Q: The target is a GTP-binding protein from Betaproteobacteria.

Target sequence: MQVEHHELHREFPEYLEVMQALRKTDSSFSKIFDEYDSLTSEVERLEEEDIPVDDFTIEEMKKVRVLLKDKVYQILVAHKDSN

Starting minibinder sequence: SDQEIIAEIERIYRALARSIARIERRMAARGEGPDSPENRRDMKTIRTLSRIMAILARIIASLAQ

Modelled complex:
């Protein structure tokens, strides 16, 4: 079993309860969460299969993952602060 | 801002489309059947890049709401 720590719950353990609540109640948040997971899986697929994609393309895809992670963090912080 | 995120993702989306086009040209220039090892690898790459492009399009749609 491959242990990769790009999962959002591992990135933000202090927000686990907020994350779980938002996934149940906010469809927009849930979609972004699911797309982050989907993107992570596809990037890992490229890396695991040693698919010959130029390094620029792989780096750009990883940038999207970071952008989504930052967006998720902003939502989590805003929700926690409004309590 | 969401607009800045969208613009960056659109740029990356177009870069992936160009990568696919390069791979397709490489396959055509090779002139081999679809079962050749090189063409199988190239098709696998195209499929993965296409799935990523679909993901990016859905993210853009979600942020643009």
């Amino acid at each position: 079993m491959q242990v990769e720590h790009h999962e959002l719950h591992r990135e933000f353990p202090e927000y686990l309860e907020v994350m779980q609540a938002l996934r149940k109640t906010d469809s927009s948040f849930s979609k972004i969460f699911d797309e982050y997971d989907s993107l992570t899986s596809e990037v890992e697929r490229l890396e695991e299969e040693d698919i010959p994609v130029d390094d620029f393309t792989i780096e750009e895809m990883k940038k999207v993952r970071v952008l989504l992670k930052d967006k998720v963090y902003q939502i989590l912080v805003a929700h926690k602060d409004s309590n | 801002s969401d607009q800045e995120i969208i613009a960056e993702i659109e740029r990356i989306y177009r870069a992936l489309a160009r990568s696919i086009a390069r791979i397709e040209r490489r396959m055509a220039a090779r002139g081999e059947g679809p079962d050749s090892p090189e063409n199988r690898r190239d098709m696998k790459t195209i499929r993965t890049l296409s799935r990523i492009m679909a993901i990016l399009a859905r993210i853009i749609a979600s942020l643009a709401q």

A: Every structure and outcome here reflects how a prediction model sees the interface, and none is a lab measurement.

Q: With the starting design as the reference, assess whether mutating binder Arg26 to Gly damages binding.

A: It doesn't; predicted binding holds steady. Position 26 is in the binder's first helix, and neither side chain keeps a consistent contact with the target, so there seems to be little to lose. The reference stays.

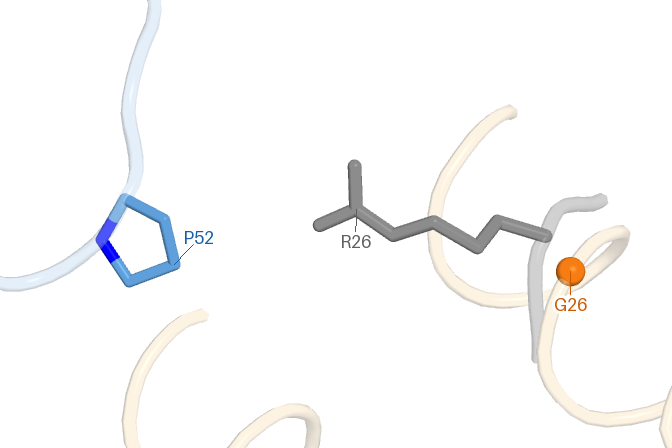
Arg26 to Gly is shown with target Pro52, with the old side chain in gray, the new residue in orange and the target in blue. These views use one predicted model apiece and draw its polar contacts as dashes; the text follows the consensus of the predictions, so the two can differ.

Q: Is binder Arg11 to Glu tolerated without loss of affinity?

A: Yes, predicted affinity is about the same. In the first helix, Arg11 forms a salt bridge with target Glu60 but also lies near the positive target Lys63. Glutamate makes no lasting contact, so losing the attraction may be offset by losing the repulsion. Arg11 is kept.

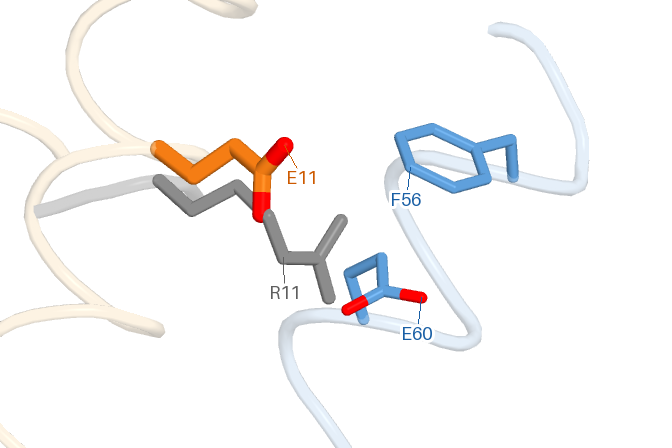
Arg11 to Glu is shown with target Phe56 and Glu60.

Q: Do binder Leu49 to Ala and Ile55 to Arg together improve complementarity at the interface?

A: No, modelled binding worsens. Both sit in the second helix. Leu49 grazes target Leu46, Val53 and Thr57, and alanine loses even that. Ile55 rests against target Glu35, Ser38 and Leu39, while arginine keeps only Ser38 and Leu39. The binder also shifts, and its Arg11 loses the salt bridge with target Glu60. Either mutation could be responsible, and neither is kept.

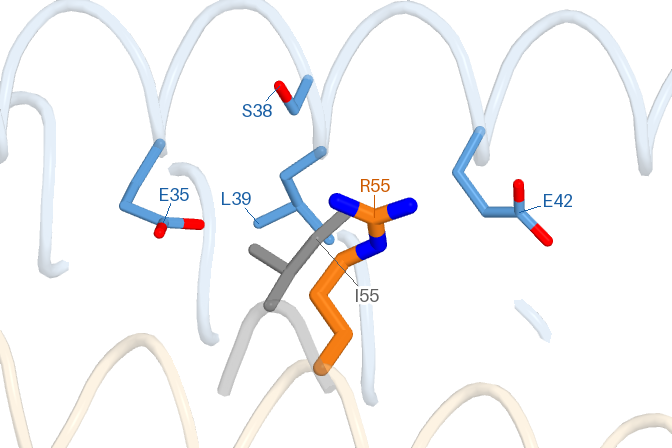
Ile55 to Arg is shown with target Glu35, Ser38, Leu39 and Glu42.

Q: I'm worried that binder Asp2 to Asn with Ser19 to Arg might wreck binding. Should I be?

A: No, the pair is predicted to leave binding alone. In the first helix, Asn2 replaces a salt bridge to target Lys71 with a hydrogen bond. Arg19 preserves serine's hydrogen bond to target Thr57 and adds a salt bridge with target Asp54. These changes, along with some rearranged contacts on the second helix, may cancel out. The reference is unchanged.

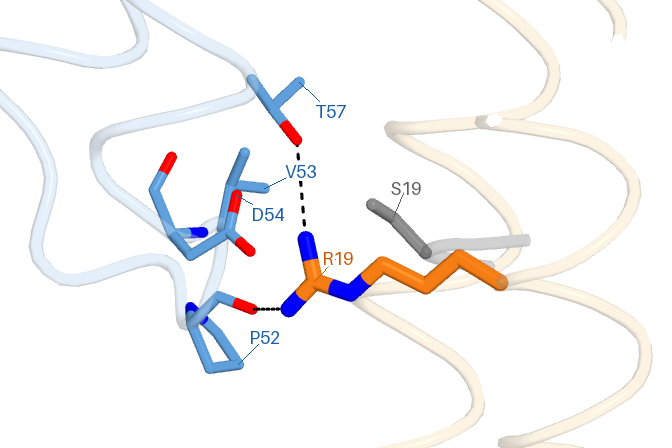
Ser19 to Arg is shown with target Pro52, Val53, Asp54 and Thr57.

Q: Does the binder's Asp2 to Gln variant bind more tightly than the reference?

A: No, computed binding is essentially unchanged. Glutamine only brushes target Lys71, where aspartate forms a salt bridge, and the bridge from binder Arg11 to target Glu60 also goes. These charge pairs probably contribute little, as is common where water competes for them. Asp2 stays.

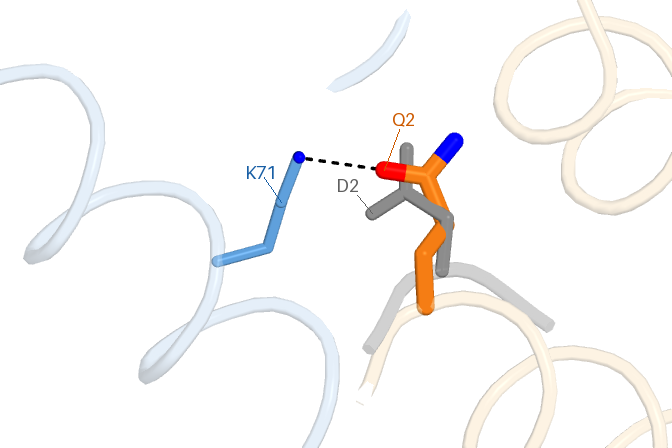
Asp2 to Gln is shown with target Lys71.

Q: Pick the word for binding after mutating binder Ile9 to Tyr: stronger or weaker?

A: Weaker, in the prediction. Ile9, in the first helix, leans on target Val64. Tyrosine reaches target Val64, Leu67 and Leu68 and forms hydrogen bonds to the backbone of Val64 and Leu68. The added contacts don't explain the decline, though fitting a large ring against the target helix may carry a cost. The variant is set aside.

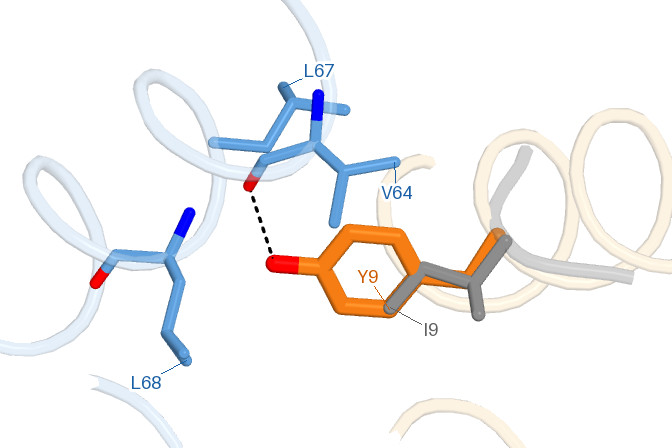
Ile9 to Tyr is shown with target Val64, Leu67 and Leu68.

Q: Assess whether binder Ile55 to Tyr with Ile59 to Tyr damages binding.

A: It does; predicted binding suffers badly. These isoleucines lie a turn apart on the second helix, Ile55 against target Glu35, Ser38 and Leu39, and Ile59 against target Glu35 and Leu68. The variant cannot be placed reliably on the target, so its contacts are unknown. The rings may be too bulky, but their effects can't be separated. Both isoleucines stay.

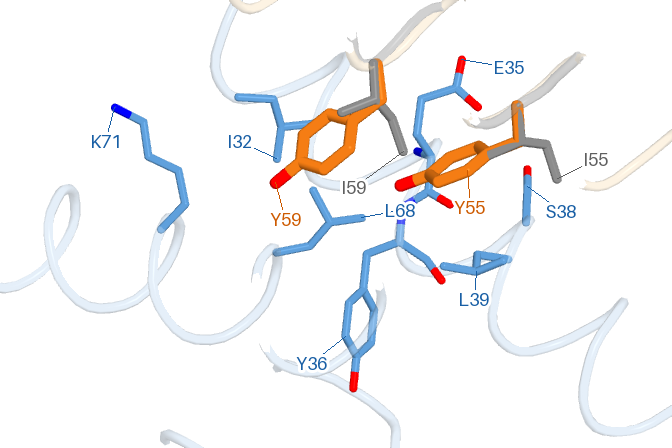
Ile55 to Tyr and Ile59 to Tyr are overlaid on the earlier design's pose, with target Ile32, Glu35, Tyr36, Ser38, Leu39, Leu68 and Lys71.

Q: Is binder Ile9 to Tyr with Ser19 to Asn tolerated without loss of affinity?

A: No, a large loss is predicted. Tyr9 gives up isoleucine's contact with target Val64 to meet target Leu67 and the backbone of Leu68. Asn19, like serine, hydrogen-bonds to target Thr57. Elsewhere, binder Asp2 parts from target Lys71, and binder Ile59 from target Glu35. Tyrosine is already unfavorable alone, but the steeper drop belongs to the pair, which is not kept.

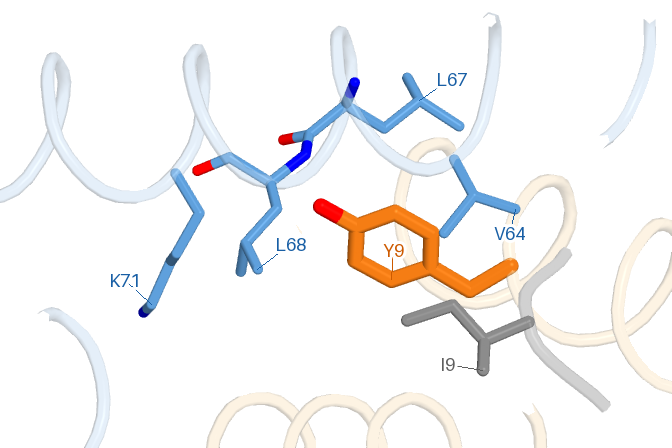
Ile9 to Tyr is shown with target Val64, Leu67, Leu68 and Lys71.

Q: Do binder Glu32 to Gly and Ser50 to Ala improve the fit to the target?

A: No, modelled binding is about the same. Binder position 32 is in a loop and position 50 in the second helix, and neither engages the target consistently before or after. Binder Ser62 picks up a contact with target Ile32, with no evident benefit. The reference stands.

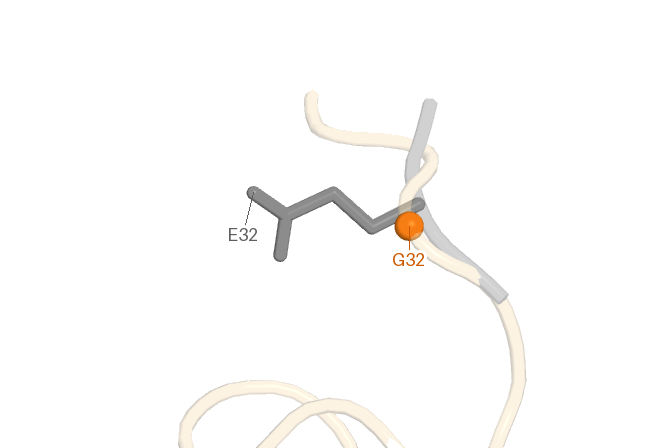
Glu32 to Gly is shown with the old binder overlaid on the new pose and no target residue near enough to draw.

Q: Should I worry that binder Arg58 to Ala might ruin binding?

A: No, binding is expected to hold. Arg58, in the second helix, lies against target Glu35 and forms a salt bridge with it. Alanine keeps the packing without the charge, and binder Ser62 gains a hydrogen bond to the same glutamate. The bridge appears dispensable or replaceable, but with no improvement, Arg58 remains.

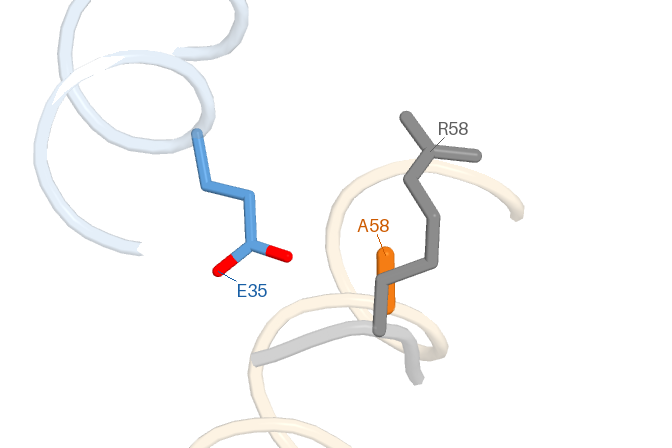
Arg58 to Ala is shown with target Glu35.

Q: Does the binder's Ile55 to Trp variant hold the target more tightly than the reference?

A: No, predicted binding is far weaker. Tryptophan meets target Glu35, Ser38 and Leu39, just as isoleucine does, but other contacts change. Binder Thr48 loses its packing with target Leu46, and binder Arg51 with target Glu42. The first helix gains some packing while losing its salt bridge to target Glu60. A plausible reading is that a large side chain at 55 disturbs how the second helix sits. Ile55 is kept.

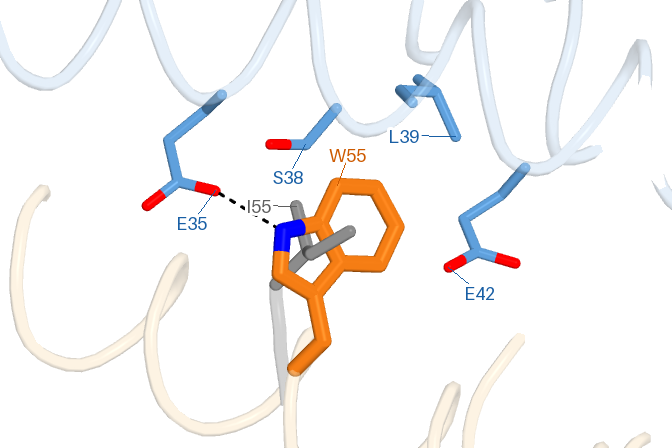
Ile55 to Trp is shown with target Glu35, Ser38, Leu39 and Glu42.

Q: Stronger or weaker: which describes binding with binder Leu49 to Trp?

A: Neither; the predictions are about equal. Tryptophan settles against target Val53 and Thr57, which leucine only skims, while binder Thr45 loses contact with target Ile51. There seems to be room for a ring here, though this one brings no net gain. The reference is unchanged.

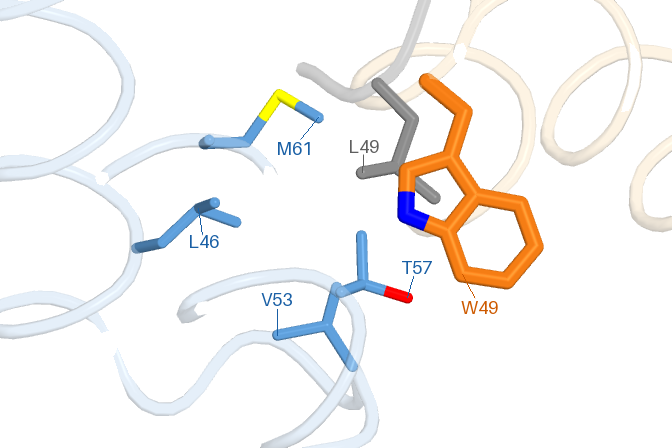
Leu49 to Trp is shown with target Leu46, Val53, Thr57 and Met61.

Q: Assess whether binder Ser62 to Ile damages binding.

A: It doesn't; predicted binding improves. Near the end of the second helix, serine scarcely reaches target Lys31. Isoleucine nestles against Ser28, Lys31 and Ile32 on a target helix. It probably extends the hydrophobic interface by covering target Ile32 and the nonpolar stem of the lysine. This variant becomes the reference.

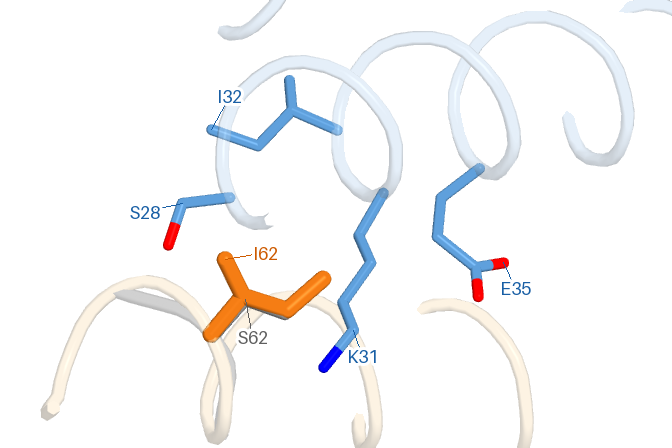
Ser62 to Ile is shown with target Ser28, Lys31, Ile32 and Glu35.

Q: On that new reference, is binder Ile59 to Gln tolerated without loss of affinity?

A: No, computed affinity falls sharply. Isoleucine contacts target Glu35 and Leu68, and glutamine keeps those while adding target Ile32. The likely trouble is chemical: a polar amide between hydrophobic side chains gives up water without finding hydrogen-bond partners in return. Ile59 stays.

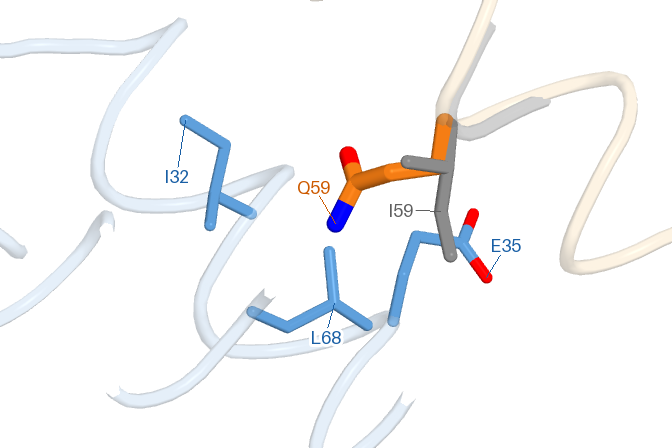
Ile59 to Gln is shown with target Ile32, Glu35 and Leu68.

Q: Does binder Ile52 to Val improve complementarity?

A: No, predicted binding is unchanged. From the middle of the second helix, either side chain touches target Leu39, Glu42 and Met61. Valine is a carbon smaller but similarly branched and nonpolar, which apparently suffices. The reference keeps Ile52.

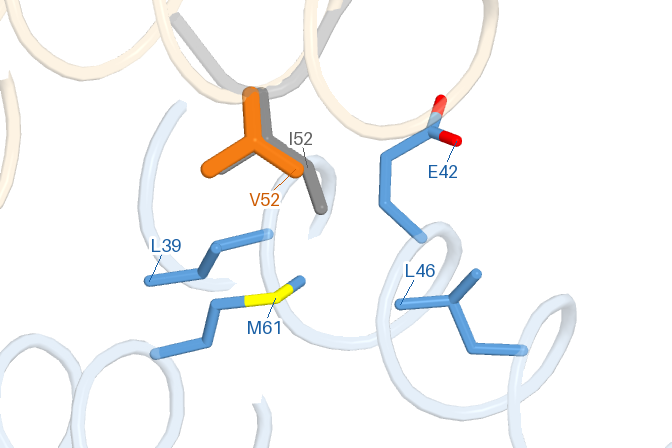
Ile52 to Val is shown with target Leu39, Glu42, Leu46 and Met61.

Q: I'm worried binder Glu8 to Ile might wreck binding. Should I be?

A: No, it is predicted to enhance it. In the first helix, Glu8 forms a salt bridge with target Lys63 and touches target Leu67. Isoleucine instead lies against target Glu60, Lys63 and Val64, while binder Glu4 takes over the old contacts. Binder Ile12 also reaches target Met61, although binder Arg22 loses target Asp54 and binder Leu56 loses target Val64. The gain may come from adding nonpolar packing while another residue supplies the charge. This variant, carrying Ile8 and Ile62, is now the reference.

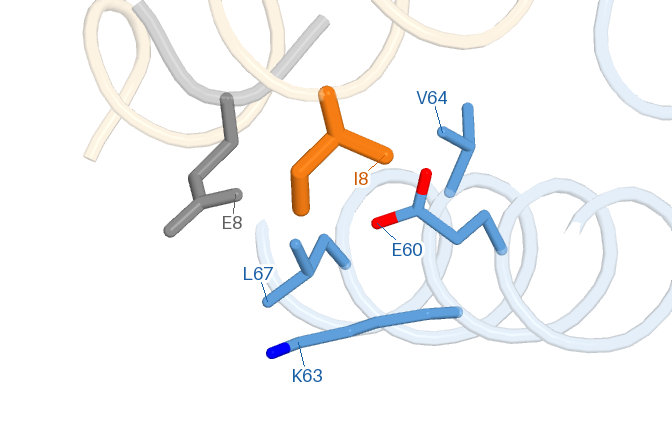
Glu8 to Ile is shown with target Glu60, Lys63, Val64 and Leu67.

Q: Does the binder's Ile5 to Glu variant bind more tightly than that reference?

A: No, modelled binding is weaker. Ile5, early in the first helix, covers target Leu67 and Leu68. Glutamate gains a salt bridge with target Lys71 but lets go of Leu68, and binder Glu4 loses its hold on target Lys63 and Leu67. The new charge pair seems a poor trade for hydrophobic contact, and Ile5 is kept.

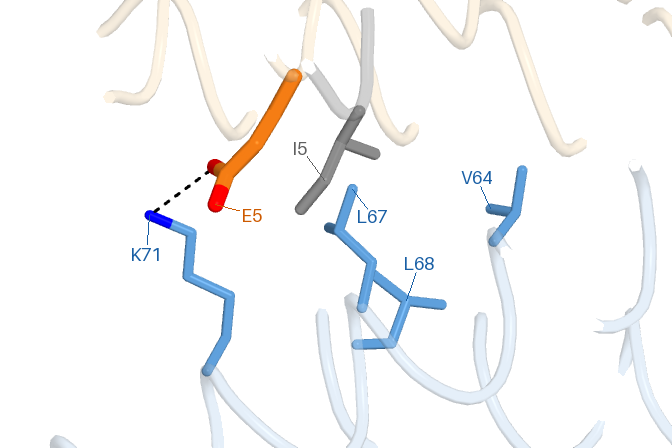
Ile5 to Glu is shown with target Val64, Leu67, Leu68 and Lys71.

Q: Pick the word for binding with binder Ile9 to Ser plus Leu49 to Phe: stronger or weaker?

A: Stronger, by prediction. Ser9 retains only a trace of isoleucine's contact with target Val64. Phe49 rests on Val53 in the target's loop, which leucine merely grazes. Binder Lys44 also gains packing with target Glu49 and Ile51, and binder Leu63 with target Ile32. Less bulk at 9 and more at 49 may seat the helices better, but neither mutation appears alone, so the credit goes to the pair. Both enter the reference.

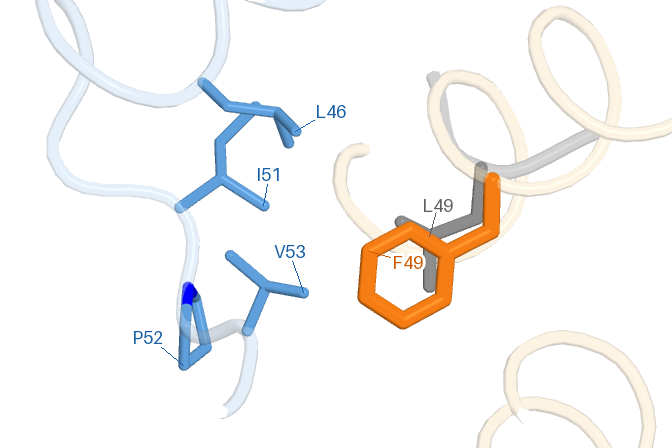
Leu49 to Phe is shown with target Leu46, Ile51, Pro52 and Val53.

Q: Assess whether binder Arg11 to Lys with Ala15 to Leu damages binding.

A: It doesn't; computed binding is stable. Lys11 preserves the salt bridge with target Glu60, and both new first-helix side chains touch target Phe56, whereas Ala15 only brushes target Thr57. Binder Glu4 loses its bridge to target Lys63. The extra packing yields no clear advantage, and neither mutation is kept.

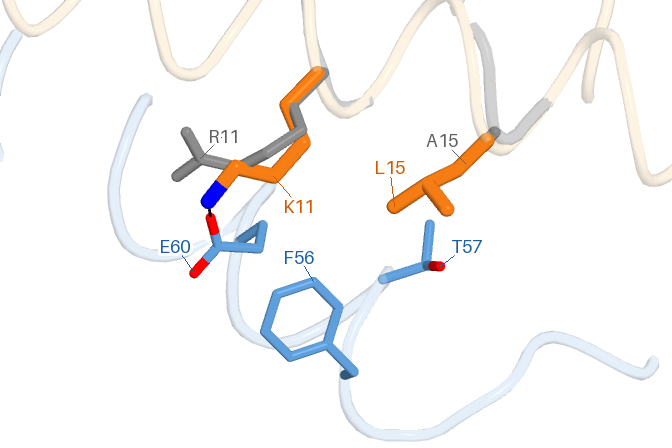
Arg11 to Lys and Ala15 to Leu are shown with target Phe56, Thr57 and Glu60.

Q: Which design comes out best overall?

A: It is the binder carrying Glu8 to Ile, Ile9 to Ser, Leu49 to Phe and Ser62 to Ile. Its predicted binding is far better than the starting design's, and its interface is modelled with confidence.

Final sequence: SDQEIIAISERIYRALARSIARIERRMAARGEGPDSPENRRDMKTIRTFSRIMAILARIIAILAQ

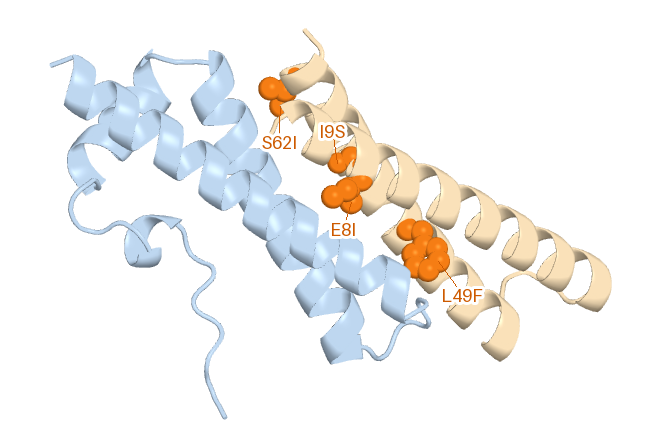
The whole final complex is shown with the target in pale blue, the binder in pale orange and the side chains that differ from the start as orange spheres.

Q: What does this target want from a binder?

A: The predictions favor a continuous face of medium-sized hydrophobic side chains across both binder helices. On the first, Ile5, Ile8 and Ile12 cover the target helix around Met61, Val64, Leu67 and Leu68. On the second, Ile52, Ile55, Ile59 and Ile62 meet target Leu46, Leu39, Leu68 and Ile32, respectively, and valine also serves at 52. Phenylalanine at binder position 49, facing target Val53, is favored in combination with a small serine at 9.

The salt bridges from binder positions 2, 11 and 58 look more expendable, since each can go with little predicted effect. The predictions disfavor a charged glutamate at binder position 5, a polar glutamine at 59, and large rings at 9 or 55, even when the new side chain touches as much of the target as the old one.